A tryptophan, with its broad aromatic face and a ring nitrogen able to donate a hydrogen bond, lies in a helix near the C-terminus of the DUF3572 domain-containing protein from Pseudorhodoplanes sp. It belongs to a mostly helical site that also offers methionines, acidic side chains and a histidine in the tail of the chain. Here a nanobody against this site is changed step by step, each variant being made from, and compared with, the best design so far, called the parent. All structures and outcomes are a model's predictions, plausible but untested by experiment.

Target sequence: MLLGDLIARFDDAAVATETLMSLQDIALTNQVREAAARQDLTPGELASMAVRMFADTASDEEWVTAIGQMARTPEPGLELLRRSLIWMLAPHPAGCA

Starting nanobody sequence: QVQLQESGGGLVQAGGSLRLSCAASGQTSSIAIMGWFRQAPGKEREFVALIYLKYGFTYYADSVQGRFTISRDNAETTVYLQMNSLKPEDTAVYYCAAKGRGGPYSESDYNYWGQGTQVTVSS

Predicted complex (target, then binder):
């Protein structure tokens, strides 16, 4: 499966929801539910958005890191989703001192 | 090259509302994220809110969550900051900022800045 095809599968919120449940990461899943509520989205819709936002907006360095980690797992779709969610939900700027 | 122009600042009573605007011009297709920062006298500049333009995903500082709303008009590459339930501690110069790709992990990640607009909240 080509990387572009893998990313496009997450446009389907049902695929995103199933993959989110497969992460078996309670803390991340709770963060997703809370963030989805703030954005007026379902968790699956937020997960789908996270993958697309990462693909379109992540830096080249962030992409190279993600690709390397996906290559080290038998489940690259889970890793792509995990990375995209962590990237989207990361703490945002703590003001420069 | 991108230029940012803020407007809508002014003097308002505590409990009141203001709406700031920031219009981007120039090579705006390179902008992925726009946001607002503020700086009160004698304090460091602090993050207020951001929006991912294409997706509408928003993020707020804890101090303004629930009172401020950032929104966008992508047809004109313009963002707005609706500020409700204003408090004297919201008094500051508010700056619009914009950046291209990559996560907005720090203030230094923003490539473009407006001149600032003064918001003064009297008690």
């Amino acid at each position: 499966m080509l990387l572009g095809d893998l990313i496009a599968r997450f446009d389907d919120a049902a695929v995103a929801t199933e993959t989110l449940m497969s992460l078996q990461d309670i803390a991340l899943t709770n963060q997703v539910r809370e963030a989805a509520a703030r954005q007026d989205l379902t968790p699956g819709e937020l997960a789908s958005m996270a993958v697309r936002m990462f693909a379109d907006t992540a830096s080249d360095e962030e992409w190279v890191t993600a690709i390397g980690q996906m290559a080290r797992t038998p489940e690259p779709g889970l890793e792509l989703l995990r990375r995209s969610l962590i990237w989207m939900l990361a703490p945002h700027p703590a003001g420069c001192a | 090259q991108v230029q940012l122009q803020e407007s809508g600042g002014g003097l308002v009573q505590a409990g009141g509302s203001l709406r700031l605007s920031c219009a981007a011009s120039g090579q705006t297709s390179s902008i992925a994220i726009m946001g607002w920062f503020r700086q009160a006298p004698g304090k460091e500049r602090e993050f207020v809110a951001l929006i991912y333009l294409k997706y509408g995903f928003t993020y707020y500082a804890d101090s303004v969550q629930g009172r401020f709303t950032i929104s966008r008009d992508n047809a004109e590459t313009t963002v707005y900051l609706q500020m409700n339930s204003l408090k004297p501690e919201d008094t500051a110069v508010y700056y619009c900022a914009a950046k291209g790709r990559g996560g907005p992990y720090s203030e230094s990640d923003y490539n473009y800045w407006g001149q600032g607009t003064q918001v003064t909240v009297s008690s």

Residues are numbered sequentially along each chain, without an antibody numbering scheme. At the start, the binder's CDR2 lays Y52, Y55 and F57 across a patch that includes the target's M49, M53 and M88. CDR3 reaches the target's T57, A58, D60 and E62, while the binder's L50, Y59 and P104 gather around target H92.

The first variant is T58→Y + G102→S. Both old residues hydrogen-bond through their backbones, T58 in CDR2 to the target's Q39 and G102 in CDR3 to the backbone of target T57. Predicted affinity decreases, and the starting design remains the parent. Those bonds survive, and Y58 also rests against target Q39 and bonds to the backbone of target R38. However, binder L50 leaves target H92, and binder Y55 loses its bond to the backbone of target R52. The local gains may come at the cost of fit elsewhere.

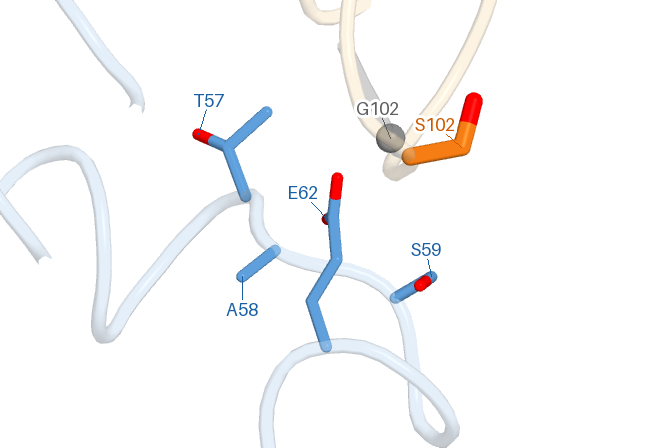
G102→S beside target T57, A58, S59 and E62, with the old side chain in gray, the new one in orange and target residues in blue. The close-ups each come from a single predicted structure, whose polar contacts are dashed; the text goes by what most predictions agree on, which may be fewer bonds.

In G102→Y + G103→I, adjacent CDR3 glycines receive large side chains. G102 makes the backbone bond to target T57, and G103 only grazes target E62 and W87. The pair is predicted to be severely damaging and is dropped. The model finds no reliable placement for the binder, so new contacts cannot be read. Glycine permits close approaches and unusual backbone angles, and the loop may need that freedom at one of these positions.

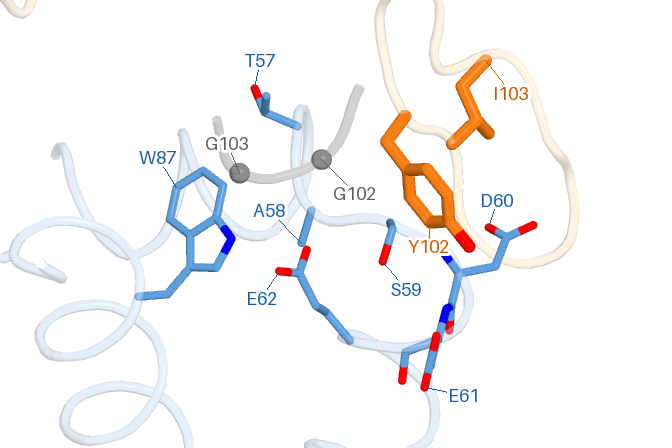
G102→Y + G103→I, laid onto the parent's pose near target T57, D60, E62 and W87.

A32→V + K54→M alters a CDR1 alanine that brushes target T57 and a CDR2 lysine that forms a salt bridge with target D56. Predicted affinity decreases, so the parent stands. V32 now packs against T57, but M54 finds no lasting partner. The binder's Y52 loses its own contact with T57, and the salt bridge from binder R101 to target D60 also goes. Lost charge pairing along this acidic stretch is a plausible cause, although the valine may contribute.

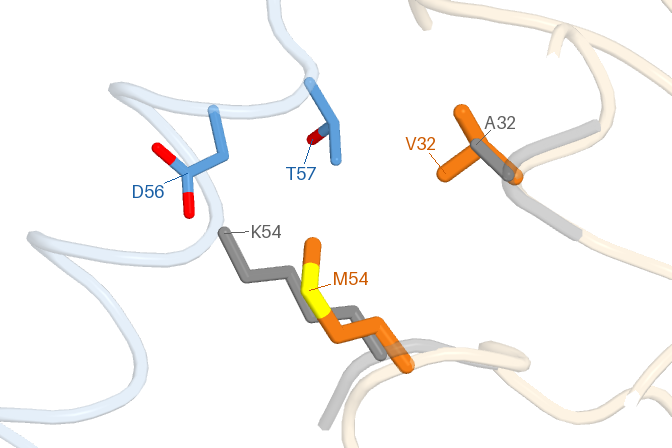
A32→V + K54→M with target D56 and T57.

Y52→F + F57→Y removes a hydroxyl from one CDR2 ring and adds one to another. Y52 lies against target M53 and T57, and F57 against target Q39, L46, M49, M53 and M88. The exchange is predicted to be advantageous, and this variant becomes the parent. F52 keeps the old contacts and also reaches the target's tryptophan, W87, while Y57 retains the partners of the phenylalanine. Binder Y105 gains packing against target A90. A purely nonpolar ring may settle better between methionine and tryptophan, but the credit cannot be divided between the changes.

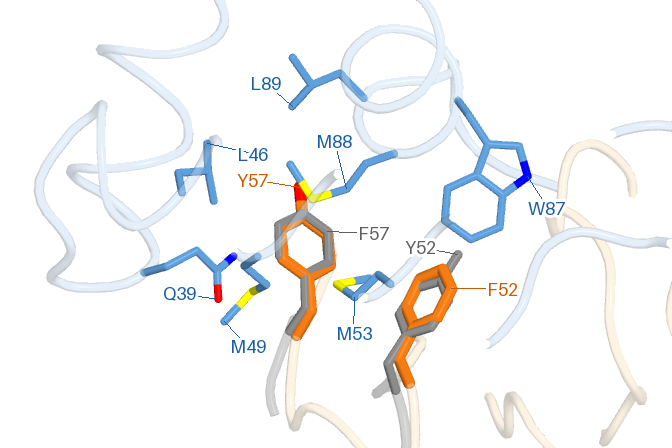
Y52→F + F57→Y among target Q39, L46, M49, M53, W87 and M88.

Next comes L50→Y, at a CDR2 leucine that in this parent rests on target P93. The change is predicted to be tolerated, with no clear gain, and is not kept. The tyrosine packs against target H92 and hydrogen-bonds to it. It seems to trade one contact with the target's tail for another of similar worth.

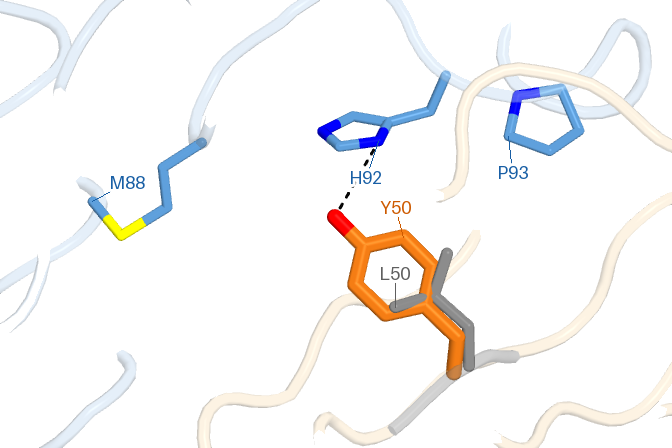
L50→Y near target M88, H92 and P93.

F52→M + E107→M replaces the ring that touches target M53, T57 and W87, together with a CDR3 glutamate that skims target P93. This variant is predicted to be damaging and is set aside. M52 reaches the same residues as the ring, and M107 makes no stable contact. Binder Y57 slips off target L46, and binder Y105 loses a hydrogen bond to W87. A flexible chain may support the neighboring residues less well than a rigid ring, though the loss of the glutamate could also matter.

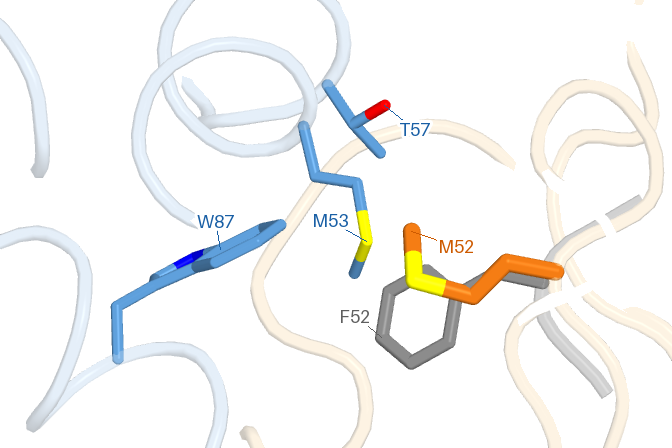
F52→M with target M53, T57 and W87.

R101→Q + Y105→I changes two CDR3 side chains. R101 lies along target T57 and A58 and bonds to the backbone of the latter, while Y105 hydrogen-bonds to target W87 and packs against target A90. Predicted affinity decreases sharply, leaving the parent in place. Q101 hardly reaches the target, I105 meets target P93 instead, and the whole binder shifts, loosening the hold of its Y55 on target R52 and D56. Isoleucine has neither the reach nor the hydroxyl of tyrosine, which may deprive the loop of an anchor, although this variant does not isolate that effect.

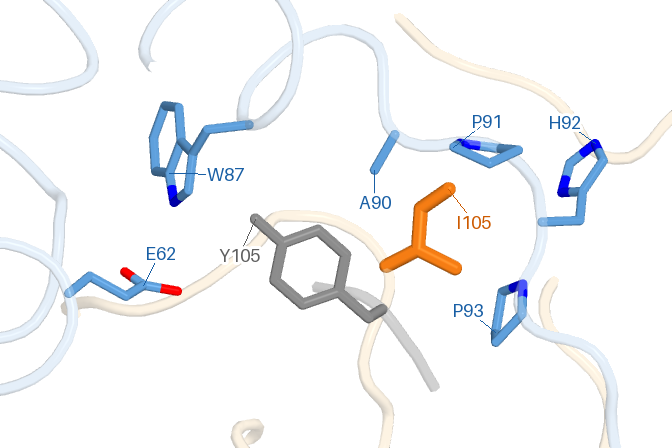
Y105→I near target E62, W87, A90 and P93.

The variant K54→Q + Y55→F concerns the binder residues around target D56. K54 forms a salt bridge with it, and Y55 hydrogen-bonds to it and to the backbone of target R52 while lying along their helix. The combination is predicted to be damaging and is not carried forward. Q54 still bonds to D56, but without a charge, and F55 keeps the packing but loses the hydrogen bonds. This suggests that the site rewards polar complementarity as well as shape.

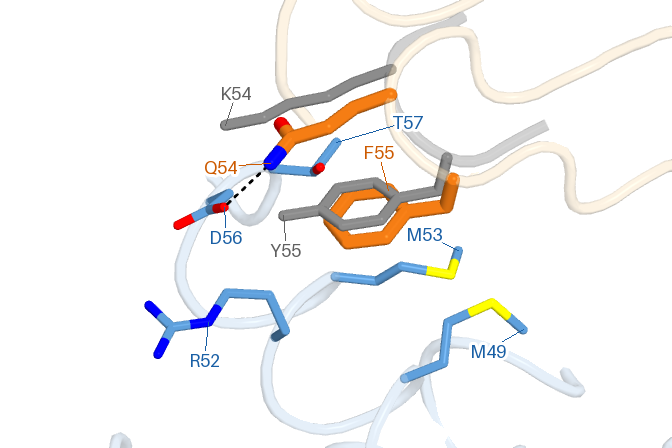
K54→Q + Y55→F beside target M49, R52, M53 and D56.

G103→F + Y105→F places two phenylalanines in CDR3. In the parent, the G103 backbone bonds to target E62, and Y105 bonds to target W87 and touches target A90. A large decrease in predicted affinity follows, and the variant is discarded. No trustworthy bound arrangement emerges, so contacts cannot explain the result. Neither new ring can offer a hydroxyl to the polar groups nearby, which may be part of the cause.

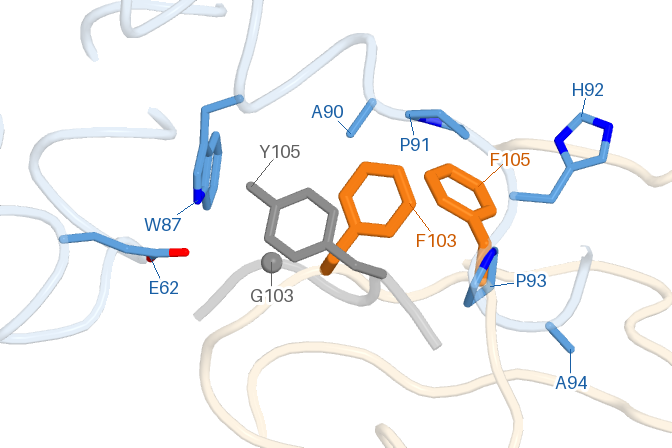
G103→F + Y105→F, laid onto the parent's pose near target E62, W87, A90 and H92.

P104→S + E107→Q involves CDR3 residues with only glancing contacts, P104 with target H92 and P93, and E107 with P93. Predicted affinity decreases, and neither change is kept. S104 has no persistent partner, and Q107 merely brushes the target's last residues, A94 to A97. Elsewhere, binder R101 loses its bond to target A58, and binder Y105 loses its hold on the side chain of target W87 and on target A90. Proline restricts the backbone, so its removal may relax a loop shape that positions these neighbors.

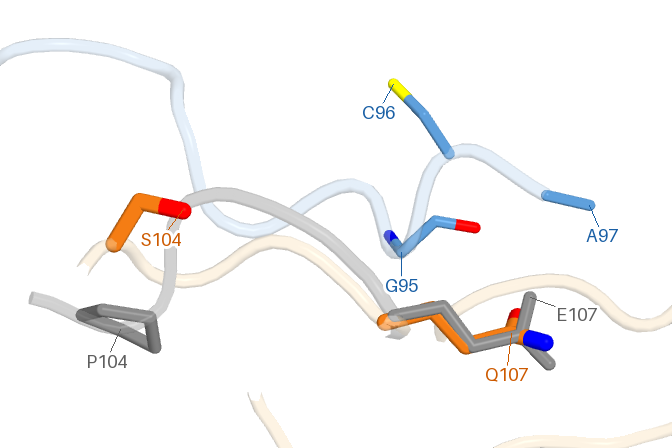
P104→S + E107→Q, with the parent laid onto the variant's pose near target G95, C96 and A97.

G103→Y is a single change at the glycine whose backbone bonds to target E62. Predicted affinity increases, making this variant the new parent. Y103 packs against target W87, and binder P104 now does so too. Binder Y105 gives up its bond to the W87 side chain and engages target M88. The gain probably comes from covering more of the tryptophan and its surroundings. Position 103 evidently has room for a ring, so the earlier losses involving it may reflect the accompanying changes or the lack of a hydroxyl.

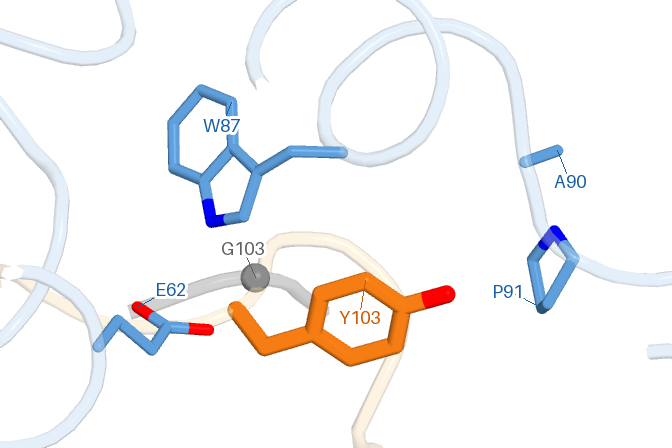
G103→Y with target E62, W87, A90 and P91.

T58→N + P104→L changes the threonine whose backbone bonds to target Q39 and the proline that now rests on target W87. Together they are predicted to be strongly damaging, and the parent is retained. N58 preserves the backbone bond and L104 still touches W87, yet the binder moves on the target and its Y105 no longer packs against target M88. An altered CDR3 shape is one possible reason.

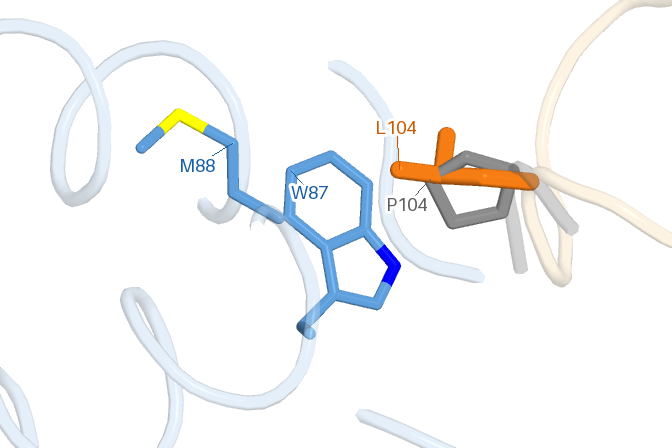
P104→L, in the variant that also carries T58→N, beside target W87 and M88.

P104→L is then made alone, again replacing the proline against target W87. Predicted affinity falls steeply, so the proline stays. The leucine maintains contact with W87, and its CDR3 neighbors even add packing, but binder Y55 loses its bond to the backbone of target R52. This change is thus enough for a large loss without any help from position 58. The likeliest reading is that proline matters for its backbone constraint and compact shape, which leucine cannot supply.

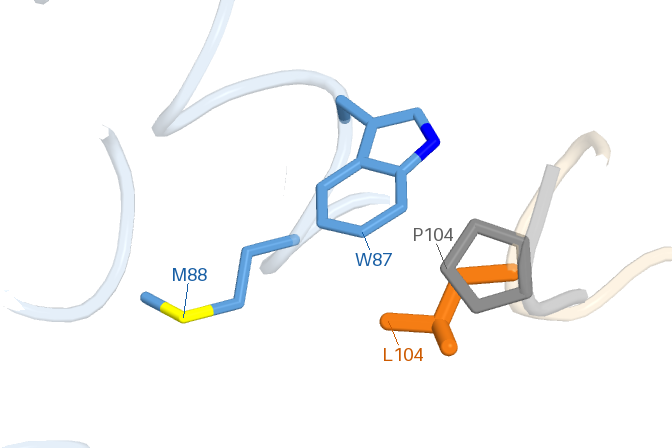
P104→L alone, beside target W87 and M88.

R101→S shortens an arginine that packs against target T57, bonds to the backbone of target A58 and forms a salt bridge with target D60. Predicted affinity is essentially unchanged, and the parent keeps its arginine. The serine makes only faint contact with target T57, A58 and S59. The arginine's interactions may barely repay the cost of ordering a long side chain and removing water from it. By inference, Y105→I was probably the more harmful half of the earlier pair with R101→Q.

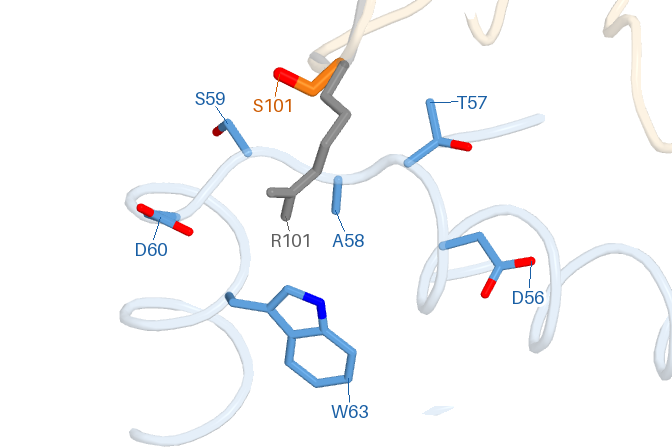
R101→S near target T57, A58, S59 and D60.

Y55→L + P104→G acts on both main loops. Y55 lies across target M49, R52, M53 and D56, with hydrogen bonds to R52 and D56, and P104 sits against target W87. The variant is predicted to be highly damaging and goes no further. The model cannot settle on a bound position, leaving no contacts to inspect. Removing a hydrogen-bonding ring and loosening CDR3 could each contribute.

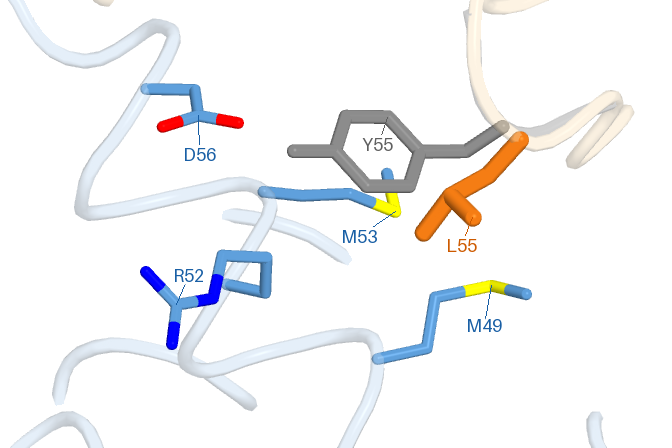
Y55→L, laid onto the parent's pose beside target M49, R52, M53 and D56.

With T58→I, a nonpolar branched side chain replaces the threonine whose backbone bonds to target Q39. The change is predicted to be tolerated but is not adopted. The bond persists, as expected of a main-chain interaction. In CDR3, Y103 gains contacts with target M88 and A90 while P104 and Y105 lose contacts with target W87 and M88, and these shifts appear to cancel.

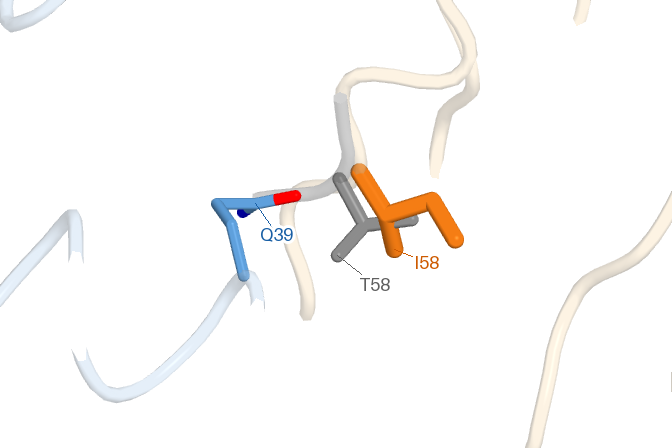
T58→I beside target Q39.

I33→D puts a charge in CDR1, where the isoleucine only just reaches target T57. Predicted affinity stays about level, and the parent is unchanged. The aspartate has no regular contact with the target, and CDR3 rearranges much as in the preceding variant. Position 33 seems to contribute little directly to this interface.

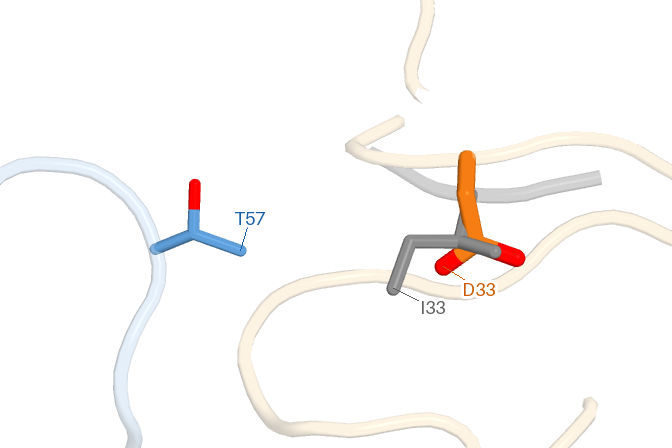
I33→D near target T57.

T58→H + Y59→E changes neighbors in CDR2. T58 makes its backbone bond to target Q39, while Y59 in this parent only lightly touches target L89 and A90. The pair is predicted to be advantageous and is carried forward. H58 keeps the backbone bond and adds packing and a side-chain hydrogen bond to Q39. E59 lies against target H92 and hydrogen-bonds to it, and the binder's F47 and L50 close in on the same histidine. Binder Y57 also bonds to the backbone of target M88, although P104 and Y105 in CDR3 give up contacts with target W87 and M88. Well-matched polar partners for Q39 and H92 probably explain the gain, but neither change is tested alone.

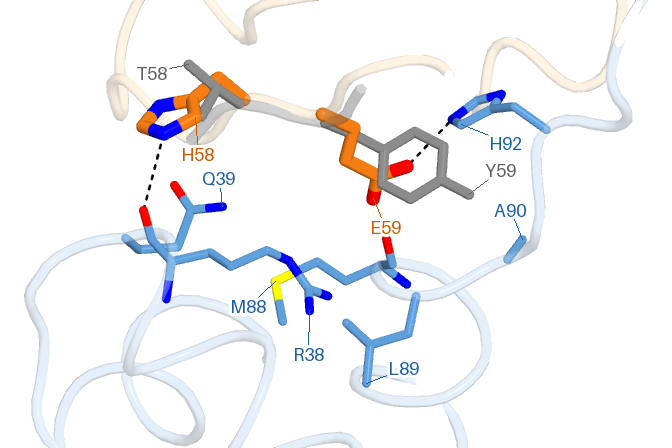
T58→H + Y59→E among target R38, Q39, L89, A90 and H92.

This last variant is the best design overall. It carries Y52→F + F57→Y + T58→H + Y59→E + G103→Y, its interface is modelled with confidence, and its predicted affinity is far higher than that of the start.

Final nanobody sequence: QVQLQESGGGLVQAGGSLRLSCAASGQTSSIAIMGWFRQAPGKEREFVALIFLKYGYHEYADSVQGRFTISRDNAETTVYLQMNSLKPEDTAVYYCAAKGRGYPYSESDYNYWGQGTQVTVSS

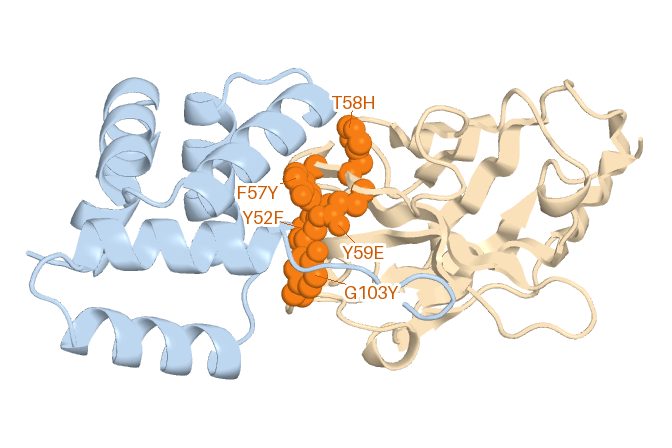
The whole final complex, with the target in pale blue, the binder in pale orange and the side chains that differ from the start as orange spheres.

For this target, the predictions favor a binder whose CDR2 covers the methionine-rich helical surface with aromatic rings: phenylalanine at 52 against target M53 and W87, and tyrosines at 55 and 57 that both pack and hydrogen-bond. Polar partners are favored around that core, with lysine at 54 for target D56 and, as a pair, histidine at 58 for target Q39 and glutamate at 59 for target H92. In CDR3 the preferred arrangement is glycine at 102 against the backbone of target T57, tyrosine at 103 spanning target W87 to H92, proline at 104, and tyrosine at 105 near target E62 and A90.

Binder positions 33, 50 and 101 each accept a quite different side chain with little predicted effect. The predictions argue most clearly against replacing the binder's P104. On the evidence of paired changes, they also disfavor enlarging its G102, removing the charge at 54 or the ring at 52, and giving up the tyrosines at 55 and 105.